Student: The target is cysteine proteinase inhibitor 6 from Oryzeae: MAMTTRTLLLAAVCAAAALPRGWSPIKNIDDPHIQELGRWAITENNRVSPSDELTFHRVTGGEQQVVSGMNYRLEIEAASGGGDVTGSYGAVVFEQEWSNTRKLISFDKNHNF

The starting antibody Fv, numbered sequentially along each chain, is: VH: QVQLVQSGAEVRKPGASTKVSCKASGYTFLEYPMHWVRQAPGQGLEWMGIIDPNDGGATYAQKLQGRVTMTRDTSTSTVYMELSSLRSEDTAVYYCARLPIRKDPEGEGGAYWGQGTLVTVSS VL: QSVLTQPSSVSGTPGQRVTISCSGSSSNIGLGSVNWYQQLPGTAPKLLIYGNDDRPSGVPDRFSGSKSGTSASLAISGLQSEDEADYYCAAFTRGPEPYVFGGGTKLTVL

Modelled complex:
Amino acid sequence: MAMTTRTLLLAAVCAAAALPRGWSPIKNIDDPHIQELGRWAITENNRVSPSDELTFHRVTGGEQQVVSGMNYRLEIEAASGGGDVTGSYGAVVFEQEWSNTRKLISFDKNHNF
Amino acid sequence: QVQLVQSGAEVRKPGASTKVSCKASGYTFLEYPMHWVRQAPGQGLEWMGIIDPNDGGATYAQKLQGRVTMTRDTSTSTVYMELSSLRSEDTAVYYCARLPIRKDPEGEGGAYWGQGTLVTVSS
Amino acid sequence: QSVLTQPSSVSGTPGQRVTISCSGSSSNIGLGSVNWYQQLPGTAPKLLIYGNDDRPSGVPDRFSGSKSGTSASLAISGLQSEDEADYYCAAFTRGPEPYVFGGGTKLTVL
Repeated sequence: MAMTTRTLLLAAVCAAAALPRGWSPIKNIDDPHIQELGRWAITENNRVSPSDELTFHRVTGGEQQVVSGMNYRLEIEAASGGGDVTGSYGAVVFEQEWSNTRKLISFDKNHNF
Repeated sequence: QVQLVQSGAEVRKPGASTKVSCKASGYTFLEYPMHWVRQAPGQGLEWMGIIDPNDGGATYAQKLQGRVTMTRDTSTSTVYMELSSLRSEDTAVYYCARLPIRKDPEGEGGAYWGQGTLVTVSS
Repeated sequence: QSVLTQPSSVSGTPGQRVTISCSGSSSNIGLGSVNWYQQLPGTAPKLLIYGNDDRPSGVPDRFSGSKSGTSASLAISGLQSEDEADYYCAAFTRGPEPYVFGGGTKLTVL
């Protein structure tokens, strides 16, 4: 579970509370914070799934969503084994700056790479 | 339009408490945390704390810890700030504010401030 | 003293470019977003810059923000008399207080 209990509760109880805003494109994908989020997602995924270690190359696209904090849905290029890029990955990262909270919500390899 | 409407000015004696309200409208109340910021006469802006309206979780400025409480009522979209054991140096304009949490993808990266509530602490 | 250090005052003449500095640390400016606020006398603050360098709708492009390392800067080009105000930087921080304002800078035009 990568989401905070509060965030999971909001997502799980959306029918009882206000619905989250829709997803919008990240305007500057090269923003250092966005690239750092992608790098962090790779590092976090390696920690929880050590059998296929990935090396971060770059974030190539993504969307963001305001949810009392921010969800980031990122497209990440990475390499298995530290060589050339071997795949594209989708990650959802929740970040709440005022509580210093960051959670990896989901991480999946994109098919057809 | 986003609006933050605060309760009216107050005069309090030292040692008393004050509770200022801030009613939000024009946006989804649960999407953004609310800050409280005060400004003593002739002084700069002082951050007091932040409340997450989803669960009422709040973080306070260290110098105010133990004296400040922030709460909310989701049914009325209202945030409250209560400051106890008032001192003369607590005389200030108190603002509620919805401040940017990150770049807003809809291009409005806005900040919205209440009109301010003057709290005067005097004997 | 504020955790974020700004000069107490800055001055310029109409048409000039002025900059206002904001010095912090690796635990605030170095980690997160810097916002800039303008406060005219007797009014609530107004957002000029968010996310280090983005302008909200309605803020002219003669206002610009930048960040380098642990410092941030607000630049005002084409200075106008109505720019005379107090200016505050603010940042999220890793410390026990997640948000902090700079001490403020009074800008005097001419």

Tutor: All structures and binding outcomes here are predictions, with no measured affinities behind them.

Student: What happens with heavy-chain E31L, N54E and K103S plus light-chain G32L?

Tutor: The combination is predicted to be neutral, so the parent stays. Heavy-chain positions 31 and 103 lose salt bridges to target Arg21 and Asp31, and 54 loses its hydrogen bond to target Ser68. New contacts may compensate: heavy-chain Leu31 packs against target Pro20 and Val67, and heavy-chain Arg102 pairs with target Glu95.

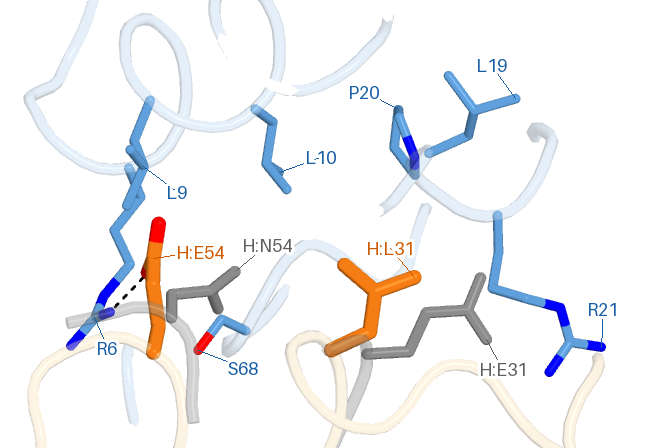
Heavy-chain E31L and N54E near target Pro20, Arg21 and Ser68, with old side chains gray, new ones orange and target residues blue. Only one of the repeated predictions is pictured each time, with dashes for its possible hydrogen bonds; the text counts only contacts that most of the models share.

Student: And heavy-chain Y32K, D55E and R102Q with light-chain S33F?

Tutor: This design ranks lower, and its placement is uncertain. It gives up heavy-chain Tyr32's contacts with target Arg21 and Val66, and heavy-chain Arg102's with target His33 and Glu97. Glutamine cannot form a salt bridge, but no single replacement can be blamed.

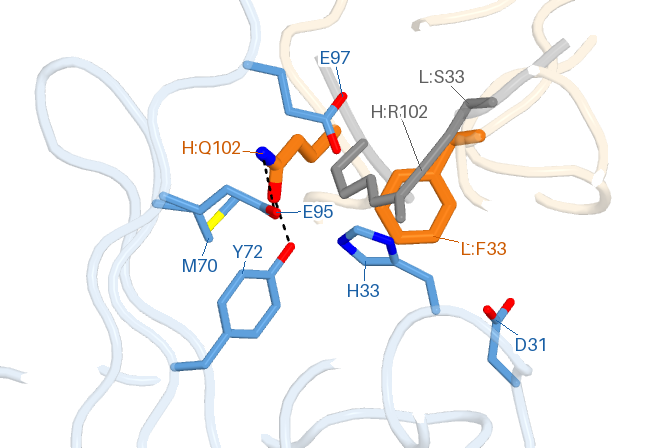
Heavy-chain R102Q and light-chain S33F near target His33, Glu95 and Glu97.

Student: What about heavy-chain P33S alone?

Tutor: Computed binding goes down, with no reliable docking. This CDR-H1 proline rests against target Trp98, and serine probably offers the aromatic ring too little nonpolar surface.

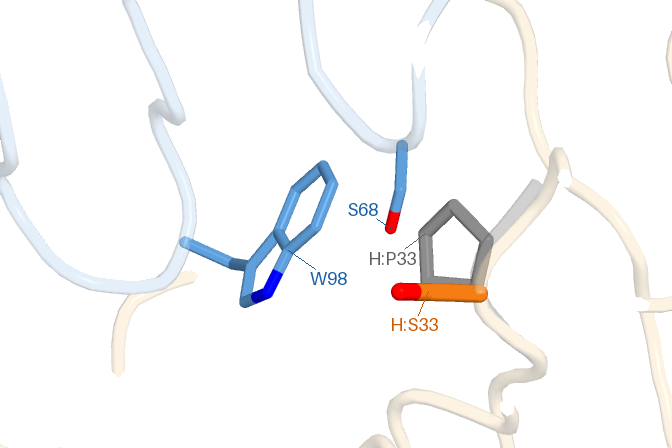
Heavy-chain P33S laid onto the parent's pose, near target Ser68 and Trp98.

Student: How does heavy-chain K103G fare?

Tutor: It ranks higher and becomes the parent. The salt bridge to target Asp31 disappears, while the backbone hydrogen bond to target Gln64 survives. Glycine may let CDR-H3 make that bond more comfortably.

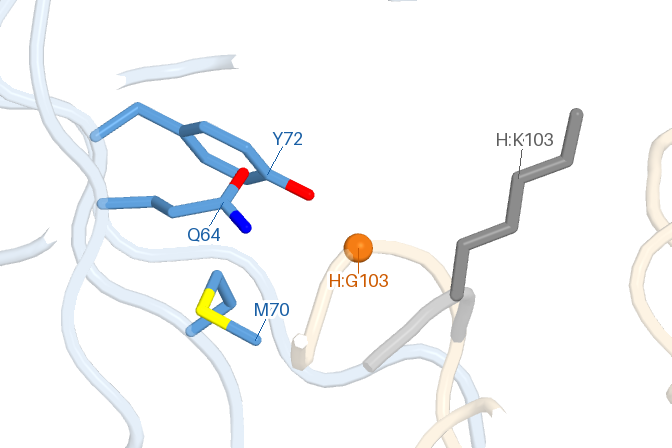
Heavy-chain K103G near target Gln64, Met70 and Tyr72, with the old binder laid onto the new pose.

Student: And light-chain I29F?

Tutor: Computed binding goes up, so it is carried forward. Neither side chain makes steady contact with the target, suggesting an indirect effect from CDR-L1. Heavy-chain Ile101 now packs on target Trp98 and heavy-chain Arg102 pairs with target Glu95. Meanwhile, heavy-chain Asp52 releases target Ser68, and light-chain Pro98 eases off target Trp98.

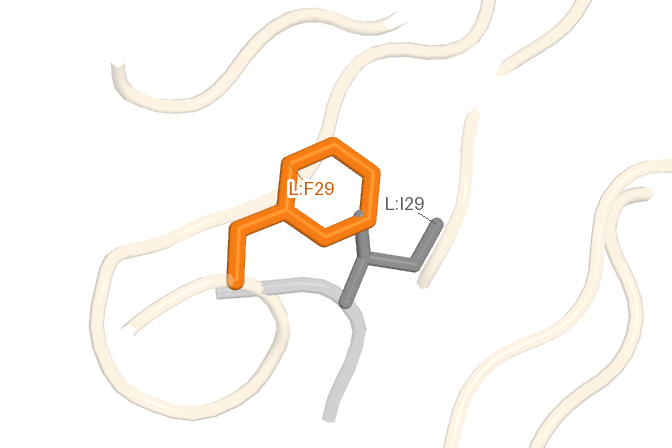
Light-chain I29F, with no target residue close enough to draw.

Student: What about heavy-chain E31Y, I101R and G103F with light-chain L31V?

Tutor: They are predicted to be strongly deleterious. The larger heavy-chain residues make new contacts, such as Phe103 against target Asp31, His33 and Tyr72. However, salt bridges to target Arg21 and Glu95 vanish, along with the backbone bond to target Gln64 and light-chain Leu31's packing on target Glu36. Added bulk apparently does not repay those losses.

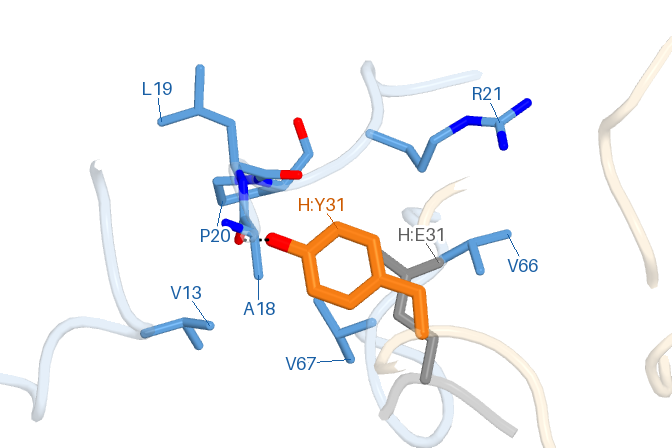
Heavy-chain E31Y near target Ala18, Leu19 and Arg21.

Student: What does heavy-chain I101L do?

Tutor: It ranks lower. Both isomers pack on target Trp98, and light-chain Pro98 even regains its hold there, so the contacts do not explain the drop.

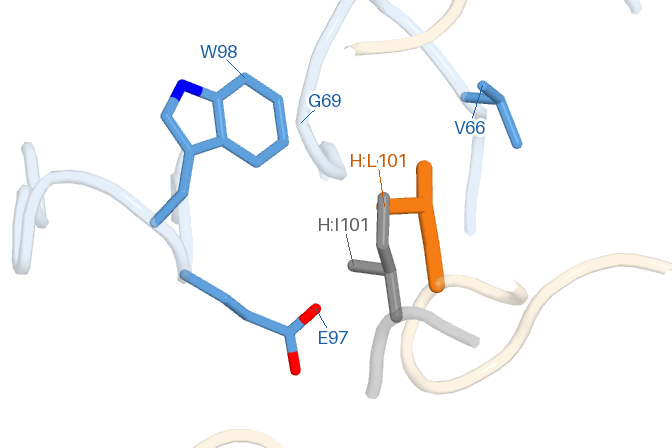
Heavy-chain I101L near target Val66, Glu97 and Trp98.

Student: And restoring lysine with heavy-chain G103K?

Tutor: Computed binding goes down. The backbone bond to target Gln64 remains, but lysine recovers no salt bridge, and neighbouring heavy-chain Arg102 loses a backbone bond to target Glu97. Swaps in both directions thus favor glycine over lysine.

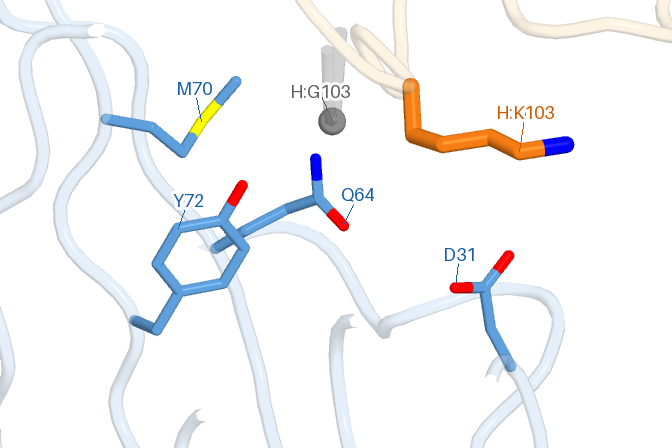
Heavy-chain G103K near target Asp31, Gln64 and Tyr72.

Student: How about light-chain P98W?

Tutor: It is predicted to be deleterious. Proline only grazes target Trp98 in this parent, while the new tryptophan lies against target Asn100. That contact may not make up for losing proline's restraint on CDR-L3.

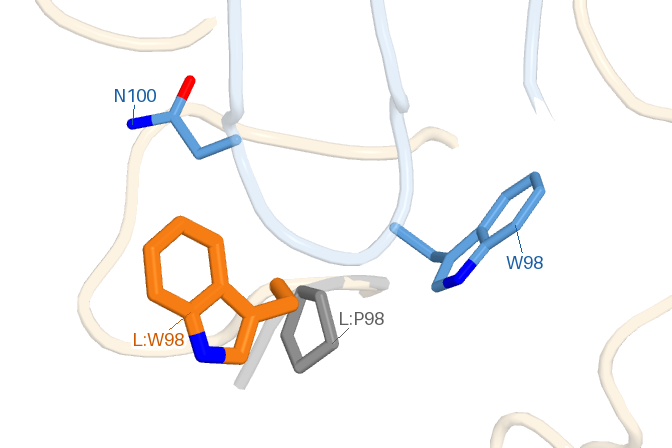
Light-chain P98W near target Trp98 and Asn100.

Student: What comes of heavy-chain R102K, G103V and E106K with light-chain L31D?

Tutor: The design ranks far lower and has no dependable pose. Lysine keeps the charge of heavy-chain Arg102 but lacks the guanidinium group suited to engaging both target His33 and Glu95. Light-chain Asp31 would also bring negative charge near target Glu36. Either could contribute, as could the other replacements.

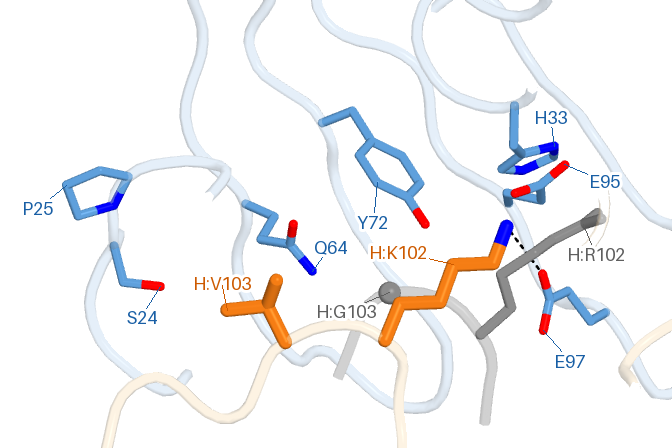
Heavy-chain R102K and G103V near target His33, Gln64 and Glu95.

Student: And heavy-chain N54E, I101L and G109A with light-chain T93I?

Tutor: Together they are predicted to be beneficial, and all four enter the parent. Heavy-chain Glu54 keeps the hydrogen bond to target Ser68, and heavy-chain Leu101 still packs on target Trp98. The other two make no steady target contact. The pose shifts, bringing light-chain Pro98 onto target Trp98 and separating heavy-chain Arg102 from target Glu95. I101L alone ranks lower, so context seems to matter, and credit belongs to the set.

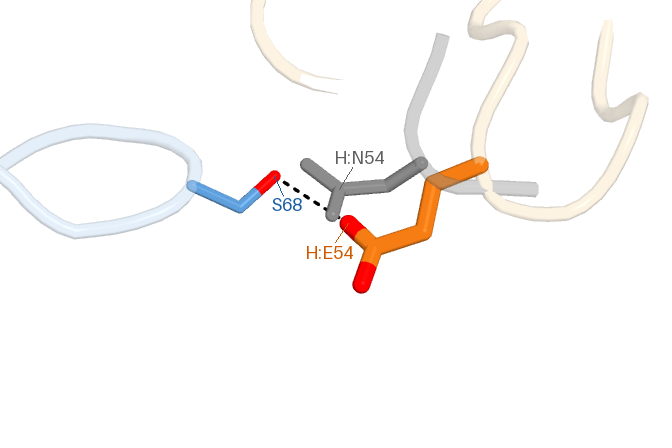
Heavy-chain N54E near target Ser68.

Student: What about heavy-chain E106W?

Tutor: Computed binding goes down sharply. Glutamate only brushes target Arg21, whereas tryptophan packs against it. Elsewhere, heavy-chain Asp52, Glu54 and Asp104 lose contacts with target Trp98, Ser68 and Val66 respectively, although other hydrogen bonds form. The ring may unsettle the interface, or the negative charge near target Arg21 may be missed.

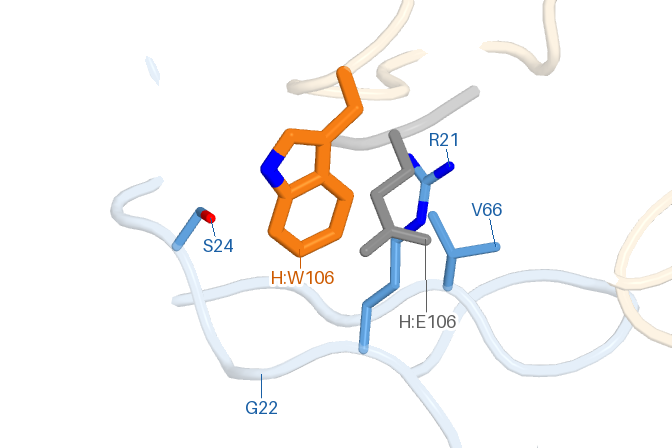
Heavy-chain E106W near target Arg21 and Val66, with the old binder laid onto the new pose.

Student: And heavy-chain E31D, Y32D and P105G with light-chain P98N?

Tutor: This set ranks much lower, and where it sits is unclear. The shorter heavy-chain Asp31 may struggle to reach target Arg21, and light-chain Pro98's packing on target Trp98 is given up. Removing two prolines could also loosen the loops.

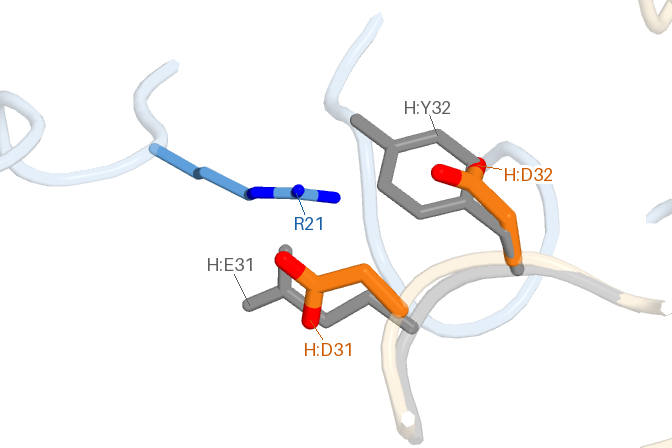
Heavy-chain E31D and Y32D laid onto the parent's pose, near target Arg21.

Student: How do heavy-chain E31L, L101P and G103Q do with light-chain P56A?

Tutor: Computed binding goes down. Heavy-chain Gln103 adds hydrogen bonds to target Asp31 and His33, but in the shifted pose heavy-chain Arg102 loses its own bond to that histidine. Heavy-chain position 101 no longer packs on target Trp98, and the salt bridge to target Arg21 goes. These losses plausibly outweigh the gains.

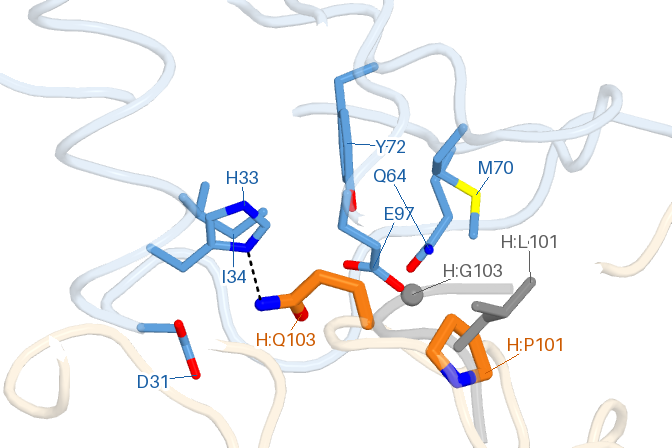
Heavy-chain G103Q and L101P near target Asp31, His33 and Glu97, with the old binder laid onto the new pose.

Student: What about heavy-chain Y32H, E54D and D104P with light-chain R94K?

Tutor: The predicted effect is strongly deleterious. As the pose moves, heavy-chain position 54 trades its bond to target Ser68 for a salt bridge with target Arg6. Heavy-chain 104 stops packing on target Val66, and heavy-chain Asp52 loses its bond to target Trp98. Light-chain 94 no longer holds a like charge near target Arg102, but any relief appears insufficient.

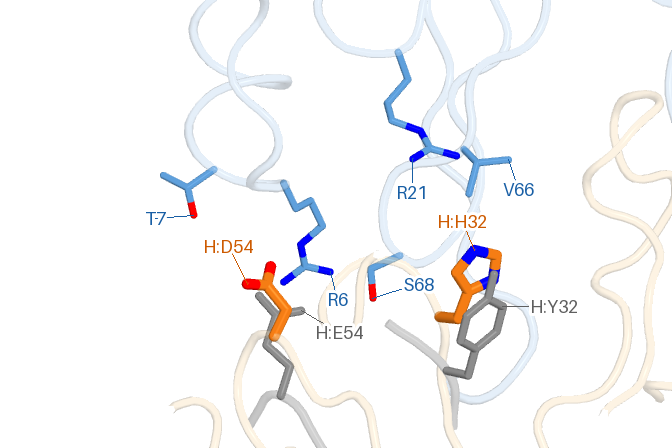
Heavy-chain E54D and Y32H near target Arg6, Arg21, Val66 and Ser68.

Student: Which design is best overall?

Tutor: The one carrying heavy-chain N54E, I101L, K103G and G109A with light-chain I29F and T93I. It ranks far higher than the start, with a confidently predicted interface: VH: QVQLVQSGAEVRKPGASTKVSCKASGYTFLEYPMHWVRQAPGQGLEWMGIIDPEDGGATYAQKLQGRVTMTRDTSTSTVYMELSSLRSEDTAVYYCARLPLRGDPEGEAGAYWGQGTLVTVSS VL: QSVLTQPSSVSGTPGQRVTISCSGSSSNFGLGSVNWYQQLPGTAPKLLIYGNDDRPSGVPDRFSGSKSGTSASLAISGLQSEDEADYYCAAFIRGPEPYVFGGGTKLTVL

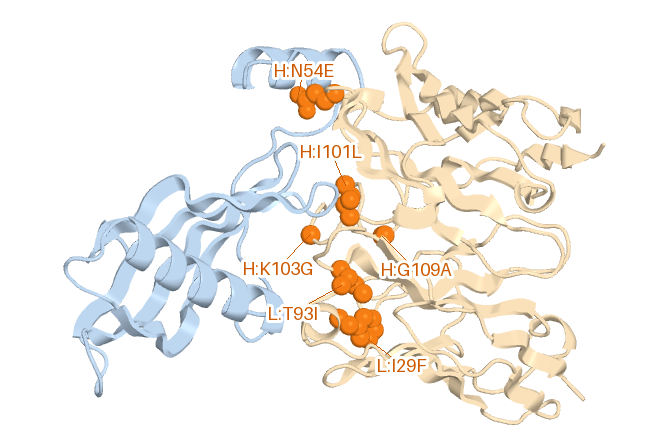
The final complex, with the target pale blue, the binder pale orange and side chains that differ from the start as orange spheres.

Student: So what does this target want from a binder?

Tutor: The predictions favor surrounding target Trp98 with nonpolar side chains: heavy-chain Pro33, Ile50 and Leu101, and light-chain Phe92 and Pro98, with heavy-chain Asp52 supplying a hydrogen bond. Around that core, heavy-chain Glu31 pairs with target Arg21, Glu54 bonds to target Ser68, and Arg102 engages target His33 and Glu97. Glycine at heavy-chain 103 bonds to target Gln64 through its backbone, heavy-chain Asp104 rests on target Val66, and light-chain Leu31 packs on target Pro32 and Glu36.

They disfavor serine at heavy-chain 33, lysine at heavy-chain 103, and tryptophan at heavy-chain 106 or light-chain 98. Replacing heavy-chain Arg102 also looks risky, though that evidence comes only from combinations. Extra contacts alone do not reliably raise computed binding, while a replacement away from the interface can.